# Shaping a nanobody against UPF0235 protein DDW17_04230

The target is the bacterial UPF0235 protein DDW17_04230.

Target sequence: MVKIALKVITNAKKREIKMEGSSLKIKLISSPGEGKANQELVNFLSSMFGVKKSEIKIIRGEKERKKLLSLPLDEEVFRRIIEKIQRLQ

Starting nanobody, numbered sequentially along the chain: QVQLQESGGGLVQAGGSLRLSCAASGRTSSIAAMGWFRQAPGKEREFVATIWWSDGSTYYTDSVKGRFTISRDNAKNTVYLQMNSLKPDDTAVYYCAASSVIGFGEEPFEFEAYWGQGTQVTVSS

Modelled complex:
């Protein structure tokens, strides 16, 4: 399990994971609020990292852009996947 | 509880170098990341660099890339900031921070952070 601090951007034109400046941003298509963006976030991370949706937890920031998440991965595995995603874009 | 003690600040001429140290004590086993921030007079505190404690991965703000290097000594629970090619714009109070979570920039230190008292770096022209 790894705890990760990141930022979510809603109302994007497409879903993507991107380093912008010194920040990891998760861009989602959903509008903010009503849990839709959080459900899209969990679905997107499950797909991108190959982990079960039920094992992804939003620890803090459920209603905020800045979120603290728990993922069922080692730090090293998480880092490798992010690096791969950044190379493909 | 984590306590942080910075050292190594001072006065240096432009083009010079300084090495900052920050020693962590207390419940250091909870540290997942350490980092450096700086605050110039009249400005907001800004992120400088972070290092992941487990594997040594590093991330920097753009303005210091290629000039500053963050490193760690796990045995001493200490993080360093080697600052080369210093410019007057680098003048600031430099703060050490520690967090129980990882991230790629300032975000871990916005959620869960311990802070040092700061060390002054002054770069003269």
């Amino acid at each position: 399990m790894v705890k990760i601090a990141l930022k979510v951007i809603t109302n994007a034109k497409k879903r993507e994971i991107k380093m912008e400046g010194s920040s990891l941003k998760i861009k989602l298509i959903s509008s903010p609020g009503e849990g839709k963006a959080n459900q899209e976030l969990v679905n997107f991370l499950s797909s991108m990292f190959g982990v079960k949706k039920s094992e992804i937890k939003i620890i803090r920031g459920e209603k905020e852009r800045k979120k603290l998440l728990s993922l069922p991965l080692d730090e090293e595995v998480f880092r490798r996947i992010i690096e791969k995603i950044q190379r493909l874009q | 509880q984590v306590q942080l003690q910075e050292s190594g600040g001072g006065l240096v001429q432009a083009g010079g170098s300084l090495r900052l140290s920050c020693a962590a004590s207390g419940r250091t086993s909870s540290i997942a990341a350490m980092g450096w921030f700086r605050q110039a007079p009249g400005k907001e505190r800004e992120f400088v660099a972070t290092i992941w404690w487990s594997d040594g991965s590093t991330y920097y703000t753009d303005s210091v890339k290629g000039r500053f290097t963050i490193s760690r000594d796990n045995a001493k629970n200490t993080v360093y900031l080697q600052m080369n090619s210093l410019k007057p714009d680098d003048t600031a109070v430099y703060y050490c921070a520690a967090s129980s979570v990882i991230g790629f920039g300032e975000e871990p230190f916005e959620f869960e952070a311990y802070w040092g008292q700061g060390t002054q770096v002054t770069v003269s022209s």

All structures and effects described here are computed predictions that no experiment has verified.

## CDR2 and its target neighbors

What happens when S54I replaces the CDR2 serine that hydrogen-bonds to the target's Glu75?

The mutation is predicted to boost binding, and this design becomes the incumbent. Ile54 gives up the hydrogen bond but rests against the target's helical Glu75 and Glu76, while the binder's Trp52 now bonds to Glu75 and reaches Phe78. Broader nonpolar contact probably suits this spot better than a small hydroxyl does.

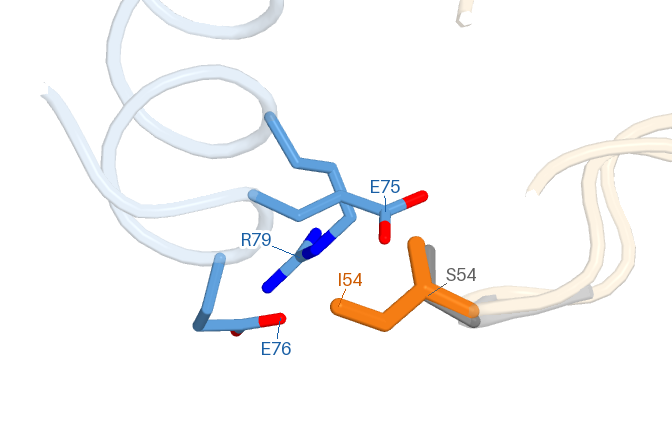
S54I near target Glu75, Glu76 and Arg79, with the old binder laid onto the new pose, the old side chain gray, the new one orange and target residues blue. Dashes in these pictures mark polar contacts in a single prediction; the text counts only contacts that most of the models share.

Next door, the binder's Asp55 lies against the target's Arg79, so what does D55G do?

It is predicted to diminish binding, and the incumbent stays. Gly55 makes no lasting contact, and the binder's Trp52 loses its bond to Glu75. Glycine removes a negative charge beside an arginine and may also loosen the loop.

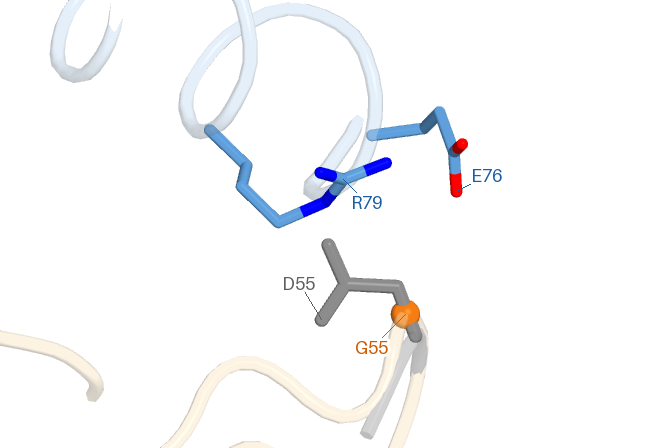
D55G near target Glu76 and Arg79, with the old binder laid onto the new pose.

How does Y59F fare, taking the hydroxyl off a CDR2 tyrosine that touches the target's Met19 and Ser22?

Predicted binding diminishes sharply. Phe59 has no stable contact with the target, and the binder's Trp52 and Ile54 lose contacts too. The hydroxyl may help position the ring, but it makes no hydrogen bond to the target in the incumbent, so the size of the loss is not well explained.

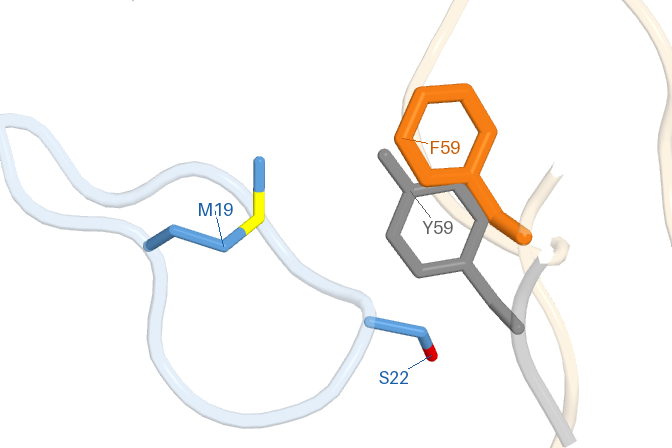
Y59F with target Met19 and Ser22.

## CDR3, CDR1 and the target's strands and helix

In CDR3, Phe111 contacts the target's Ala5, Arg60, Lys66, Lys67 and Leu68, and its backbone hydrogen-bonds to Arg60. What follows from F111E?

The mutation is predicted to diminish binding greatly, and the model can no longer place the nanobody reliably. Although the patch is rich in positive charge, the ring probably uses its nonpolar parts, including the hydrocarbon stems of lysine and arginine, which a carboxylate would cover poorly.

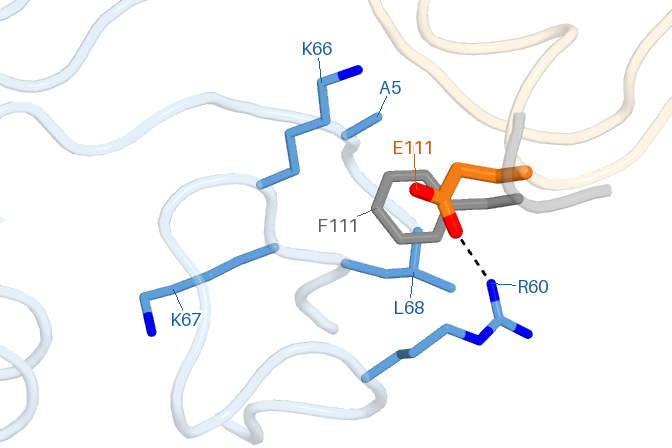
F111E with target Ala5, Arg60, Lys66, Lys67 and Leu68.

Ala32 in CDR1 only grazes the target's Glu75. Does A32S change anything?

A boost in binding is predicted, and the mutation joins S54I in the incumbent. Ser32 hydrogen-bonds to Glu75, with no other contacts changing. The added hydroxyl seems to supply a donor for the carboxylate at little cost in space.

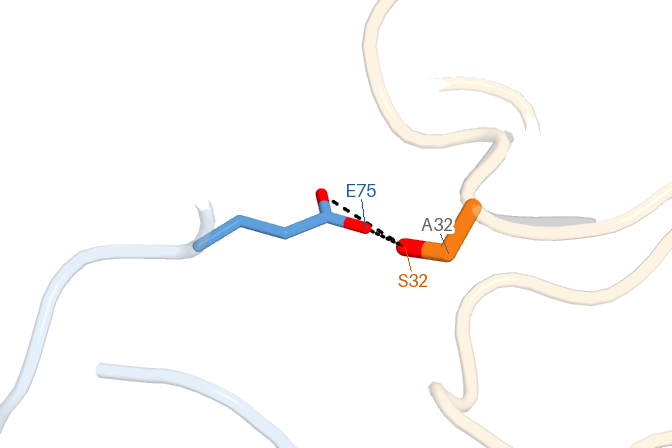
A32S with target Glu75.

What about G105M, at a CDR3 glycine whose backbone hydrogen-bonds to the backbone of the target's Ser22?

This design is predicted to diminish binding severely, and it yields no dependable binding pose. Such a close approach to the target's loop may leave no room for a side chain, or may require backbone angles that only glycine adopts easily.

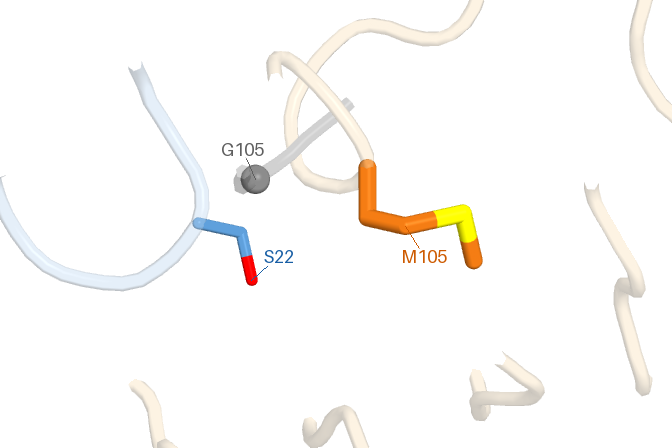
G105M with target Ser22.

The binder's Val101 sits against the target's Lys3, Ile4, Ala5 and Leu68. What is the effect of V101E?

The prediction is for greatly diminished binding, with the arrangement of the complex left uncertain. Lys3 might look like a partner for glutamate, but the other neighbors are nonpolar, and burying a charge among them is probably costly.

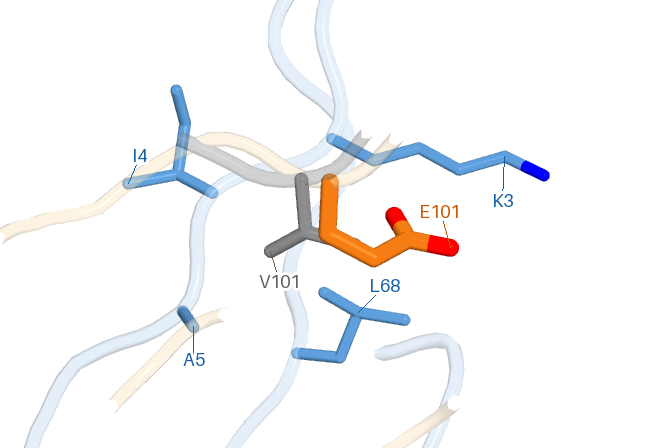
V101E with target Lys3, Ile4, Ala5 and Leu68.

What comes of E107D, which shortens a CDR3 glutamate that forms a salt bridge with the target's Lys7 and touches and hydrogen-bonds to Ser23?

The shorter acid is predicted to boost binding and is carried into the incumbent. Asp107 keeps the Ser23 bond but not the salt bridge. Elsewhere, the binder's Phe104 gains contact with Phe78 and its Glu112 with Lys3 and Leu68, while its Val101 and Ile102 lose hold of Ala5. The loop may settle better overall, though these trades do not fully explain the gain.

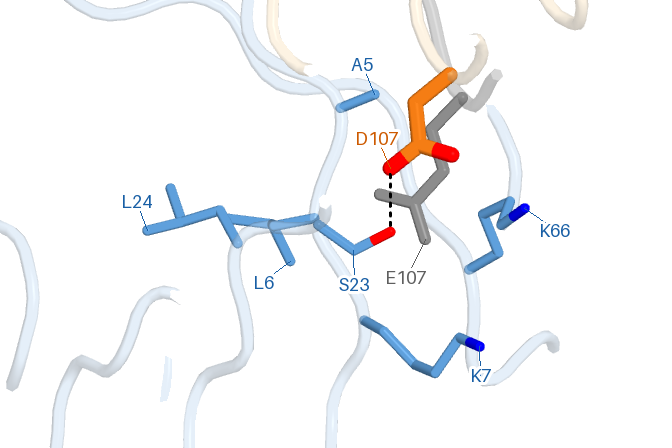
E107D with target Ala5, Leu6, Lys7, Ser23, Leu24 and Lys66.

## CDR3 along the target's strands

What if F111S puts a small polar side chain where the binder's ring covers the patch from Ala5 to Leu68?

Binding is predicted to diminish, so the incumbent stands. Ser111 only brushes the target's Ala5, Arg60 and Leu68, and its backbone no longer bonds to Arg60. Serine likely leaves bare much of the surface that the ring covered.

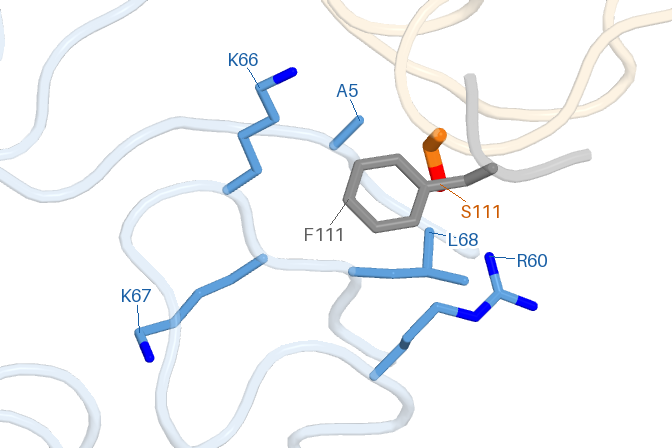
F111S with target Ala5, Arg60, Lys66, Lys67 and Leu68.

The binder's Val101 now touches the target's Lys3, Ile4 and Leu68. How does V101P turn out?

Proline is predicted to diminish binding by a wide margin. It still meets Lys3 and Leu68 but misses Ile4, and the binder's Trp52 and Asp55 lose contacts with the helix. Being nonpolar is apparently not enough here, as proline's rigid backbone may shift how the nanobody sits.

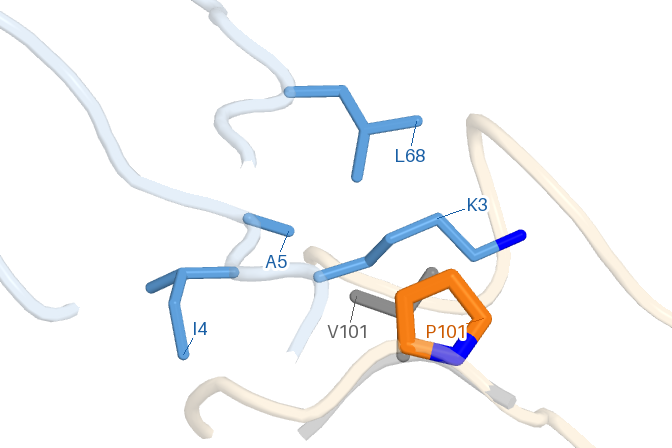
V101P with target Lys3, Ile4, Ala5 and Leu68.

And F111L, which offers an aliphatic side chain to the target's Ala5, Arg60, Lys66, Lys67 and Leu68 in place of the ring?

The model predicts diminished binding. Leu111 retains the backbone bond to Arg60 and touches Lys66 and Lys67, but falls short of Ala5 and Leu68. The binder's Ser32 and Trp52 also lose their bonds to Glu75. Leucine probably cannot span the patch as a broad, flat ring does.

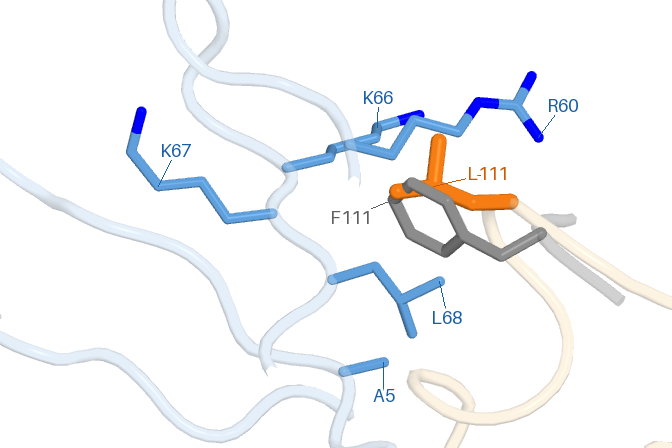
F111L with target Ala5, Arg60, Lys66, Lys67 and Leu68.

The binder's Phe104 nestles among the target's Met19, Leu24 and Phe78. What does the extra hydroxyl of F104Y bring?

It is predicted to diminish binding steeply. Tyr104 keeps Met19 and Leu24 but trades Phe78 for Ser22 and Ser23. A plausible reading is that the hydroxyl fits poorly in this oily site between strand and helix, pushing the ring toward more polar neighbors.

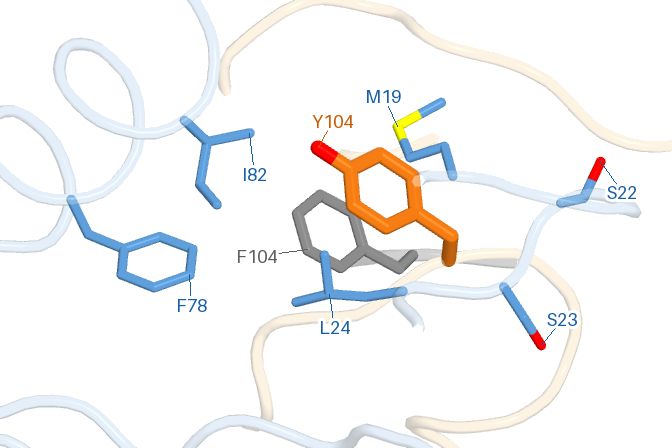
F104Y with target Met19, Ser22, Ser23, Leu24, Phe78 and Ile82.

The binder's Asp107 hydrogen-bonds to the target's Ser23. What happens when D107N removes its charge?

Predicted binding is much diminished. Asn107 holds no consistent contact, and the binder's Ser32 and Trp52 let go of Glu75. Both glutamate and aspartate bond to Ser23 from this position, which suggests that a carboxylate matters, perhaps helped by the nearby target lysines.

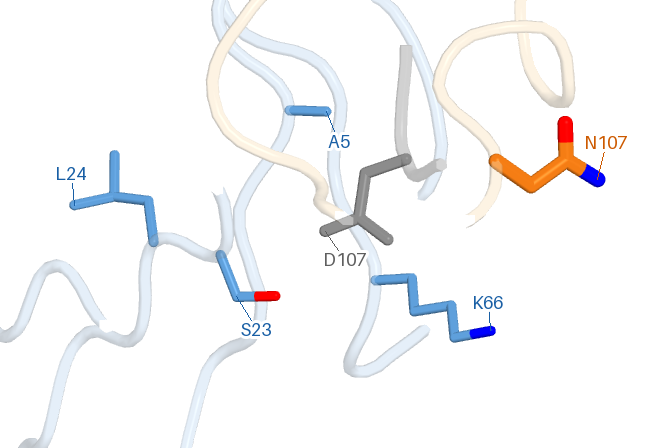
D107N with target Ala5, Ser23, Leu24 and Lys66.

## CDR2 and CDR3 across the helix and strands

How does I54T compare, given that the binder's isoleucine leans on the target's Glu75 and Glu76?

Threonine is predicted to diminish binding substantially. It touches and hydrogen-bonds to Glu75 but misses Glu76, and the binder's Trp52 loses its own bond to Glu75. The original serine showed a similar pattern, so a hydroxyl here may compete with Trp52 while covering less of the helix.

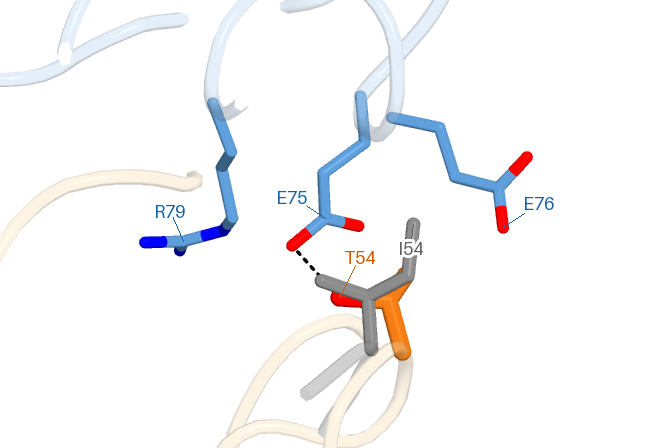
I54T with target Glu75, Glu76 and Arg79.

What results from F104P, which swaps the binder's ring against Met19, Leu24 and Phe78 for proline?

The swap is predicted to diminish binding heavily. Pro104 touches only the target's Ala5, abandoning the ring's former partners. It probably leaves the hydrophobic site unfilled and constrains the loop as well.

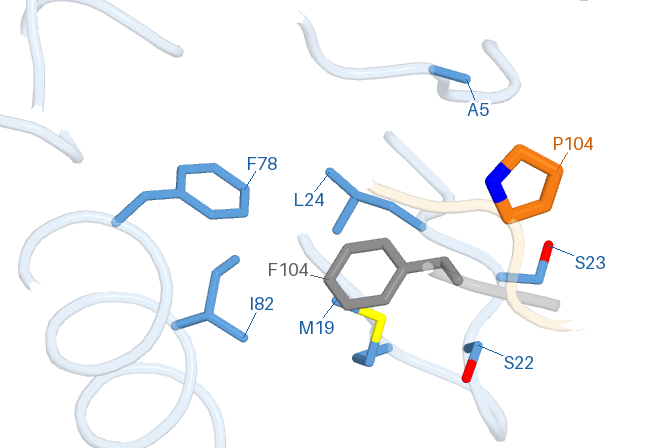
F104P with target Ala5, Met19, Ser22, Ser23, Leu24, Phe78 and Ile82.

Where does F111I land, placing a beta-branched side chain on the ring's patch of Ala5, Arg60, Lys66, Lys67 and Leu68?

Here binding is predicted to diminish greatly. Ile111 preserves most of those target contacts and the backbone bond to Arg60, yet the binder's Ser32 and Trp52 lose their bonds to Glu75. Branching may alter the loop's seating, but the contacts do not explain why isoleucine suffers a larger loss than serine or leucine.

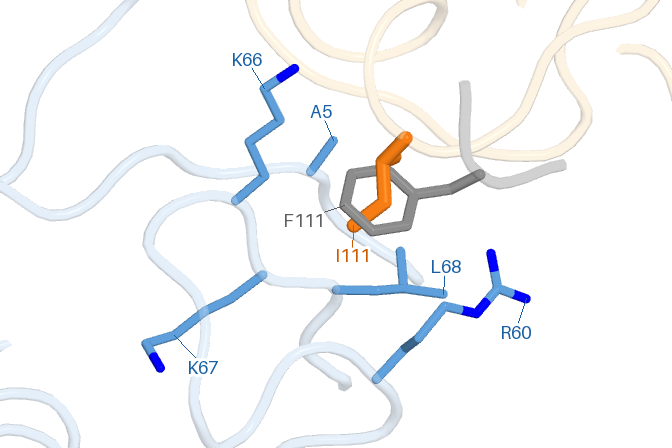
F111I with target Ala5, Arg60, Lys66, Lys67 and Leu68.

Ser100 in CDR3 hydrogen-bonds to the target's Lys3. What does S100W make of that position?

The mutation is predicted to diminish binding, and the incumbent is kept. Trp100 finds no regular partner on the target, and the binder's Trp52 and Asp55 lose helix contacts. The bulky ring seems to sacrifice a hydrogen bond without offering anything in its place.

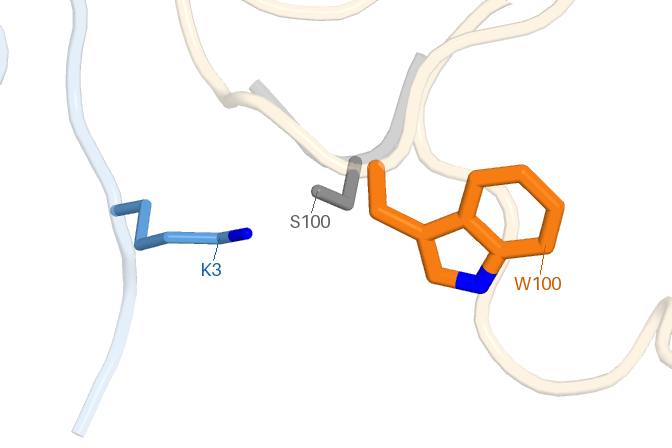
S100W with target Lys3.

## The whole interface

The best design combines A32S, S54I and E107D. It is predicted to bind far better than the starting nanobody, with a confidently modelled interface.

Final sequence: QVQLQESGGGLVQAGGSLRLSCAASGRTSSISAMGWFRQAPGKEREFVATIWWIDGSTYYTDSVKGRFTISRDNAKNTVYLQMNSLKPDDTAVYYCAASSVIGFGEDPFEFEAYWGQGTQVTVSS

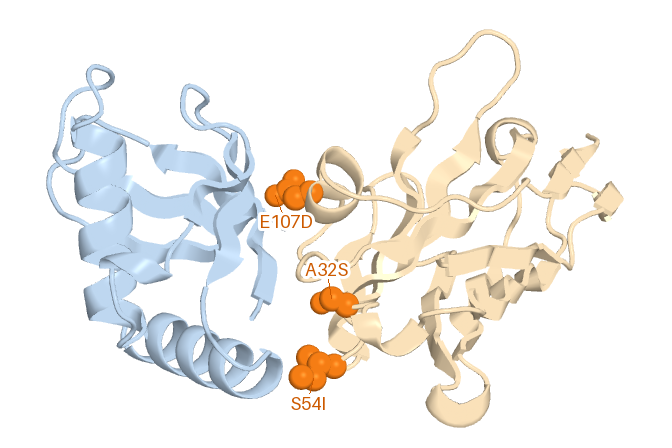
The final complex, with the target pale blue, the binder pale orange and the side chains that differ from the start as orange spheres.

On the target's strands, the predictions favor a nonpolar core from CDR3. Binder position 111 does best with phenylalanine across the Ala5-to-Leu68 patch, position 104 with phenylalanine among Met19, Leu24 and Phe78, and position 101 with valine beside Ile4 and Leu68. The binder's Ile102, never mutated, adds nonpolar contact and a backbone bond to Lys3.

Around that core, they favor serine at binder position 100 for Lys3, glycine at 105 near Ser22, tyrosine at 59 against Ser22, and a short acid at 107 for Ser23. The binder's Glu110 and Glu112, also unmutated, form salt bridges with Lys66 and Lys3. On the helix, the preferred arrangement has the binder's Ser32 and Trp52 bonding to Glu75, Ile54 covering Glu75 and Glu76, and Asp55 beside Arg79.

The predictions argue against acids at binder positions 101 and 111, even with lysines close by, and against proline at 101 or 104. They also disfavor a hydroxyl at 54 or 104, added bulk at 100 or 105, aliphatic stand-ins for the ring at 111, and removing the charge at 55 or 107.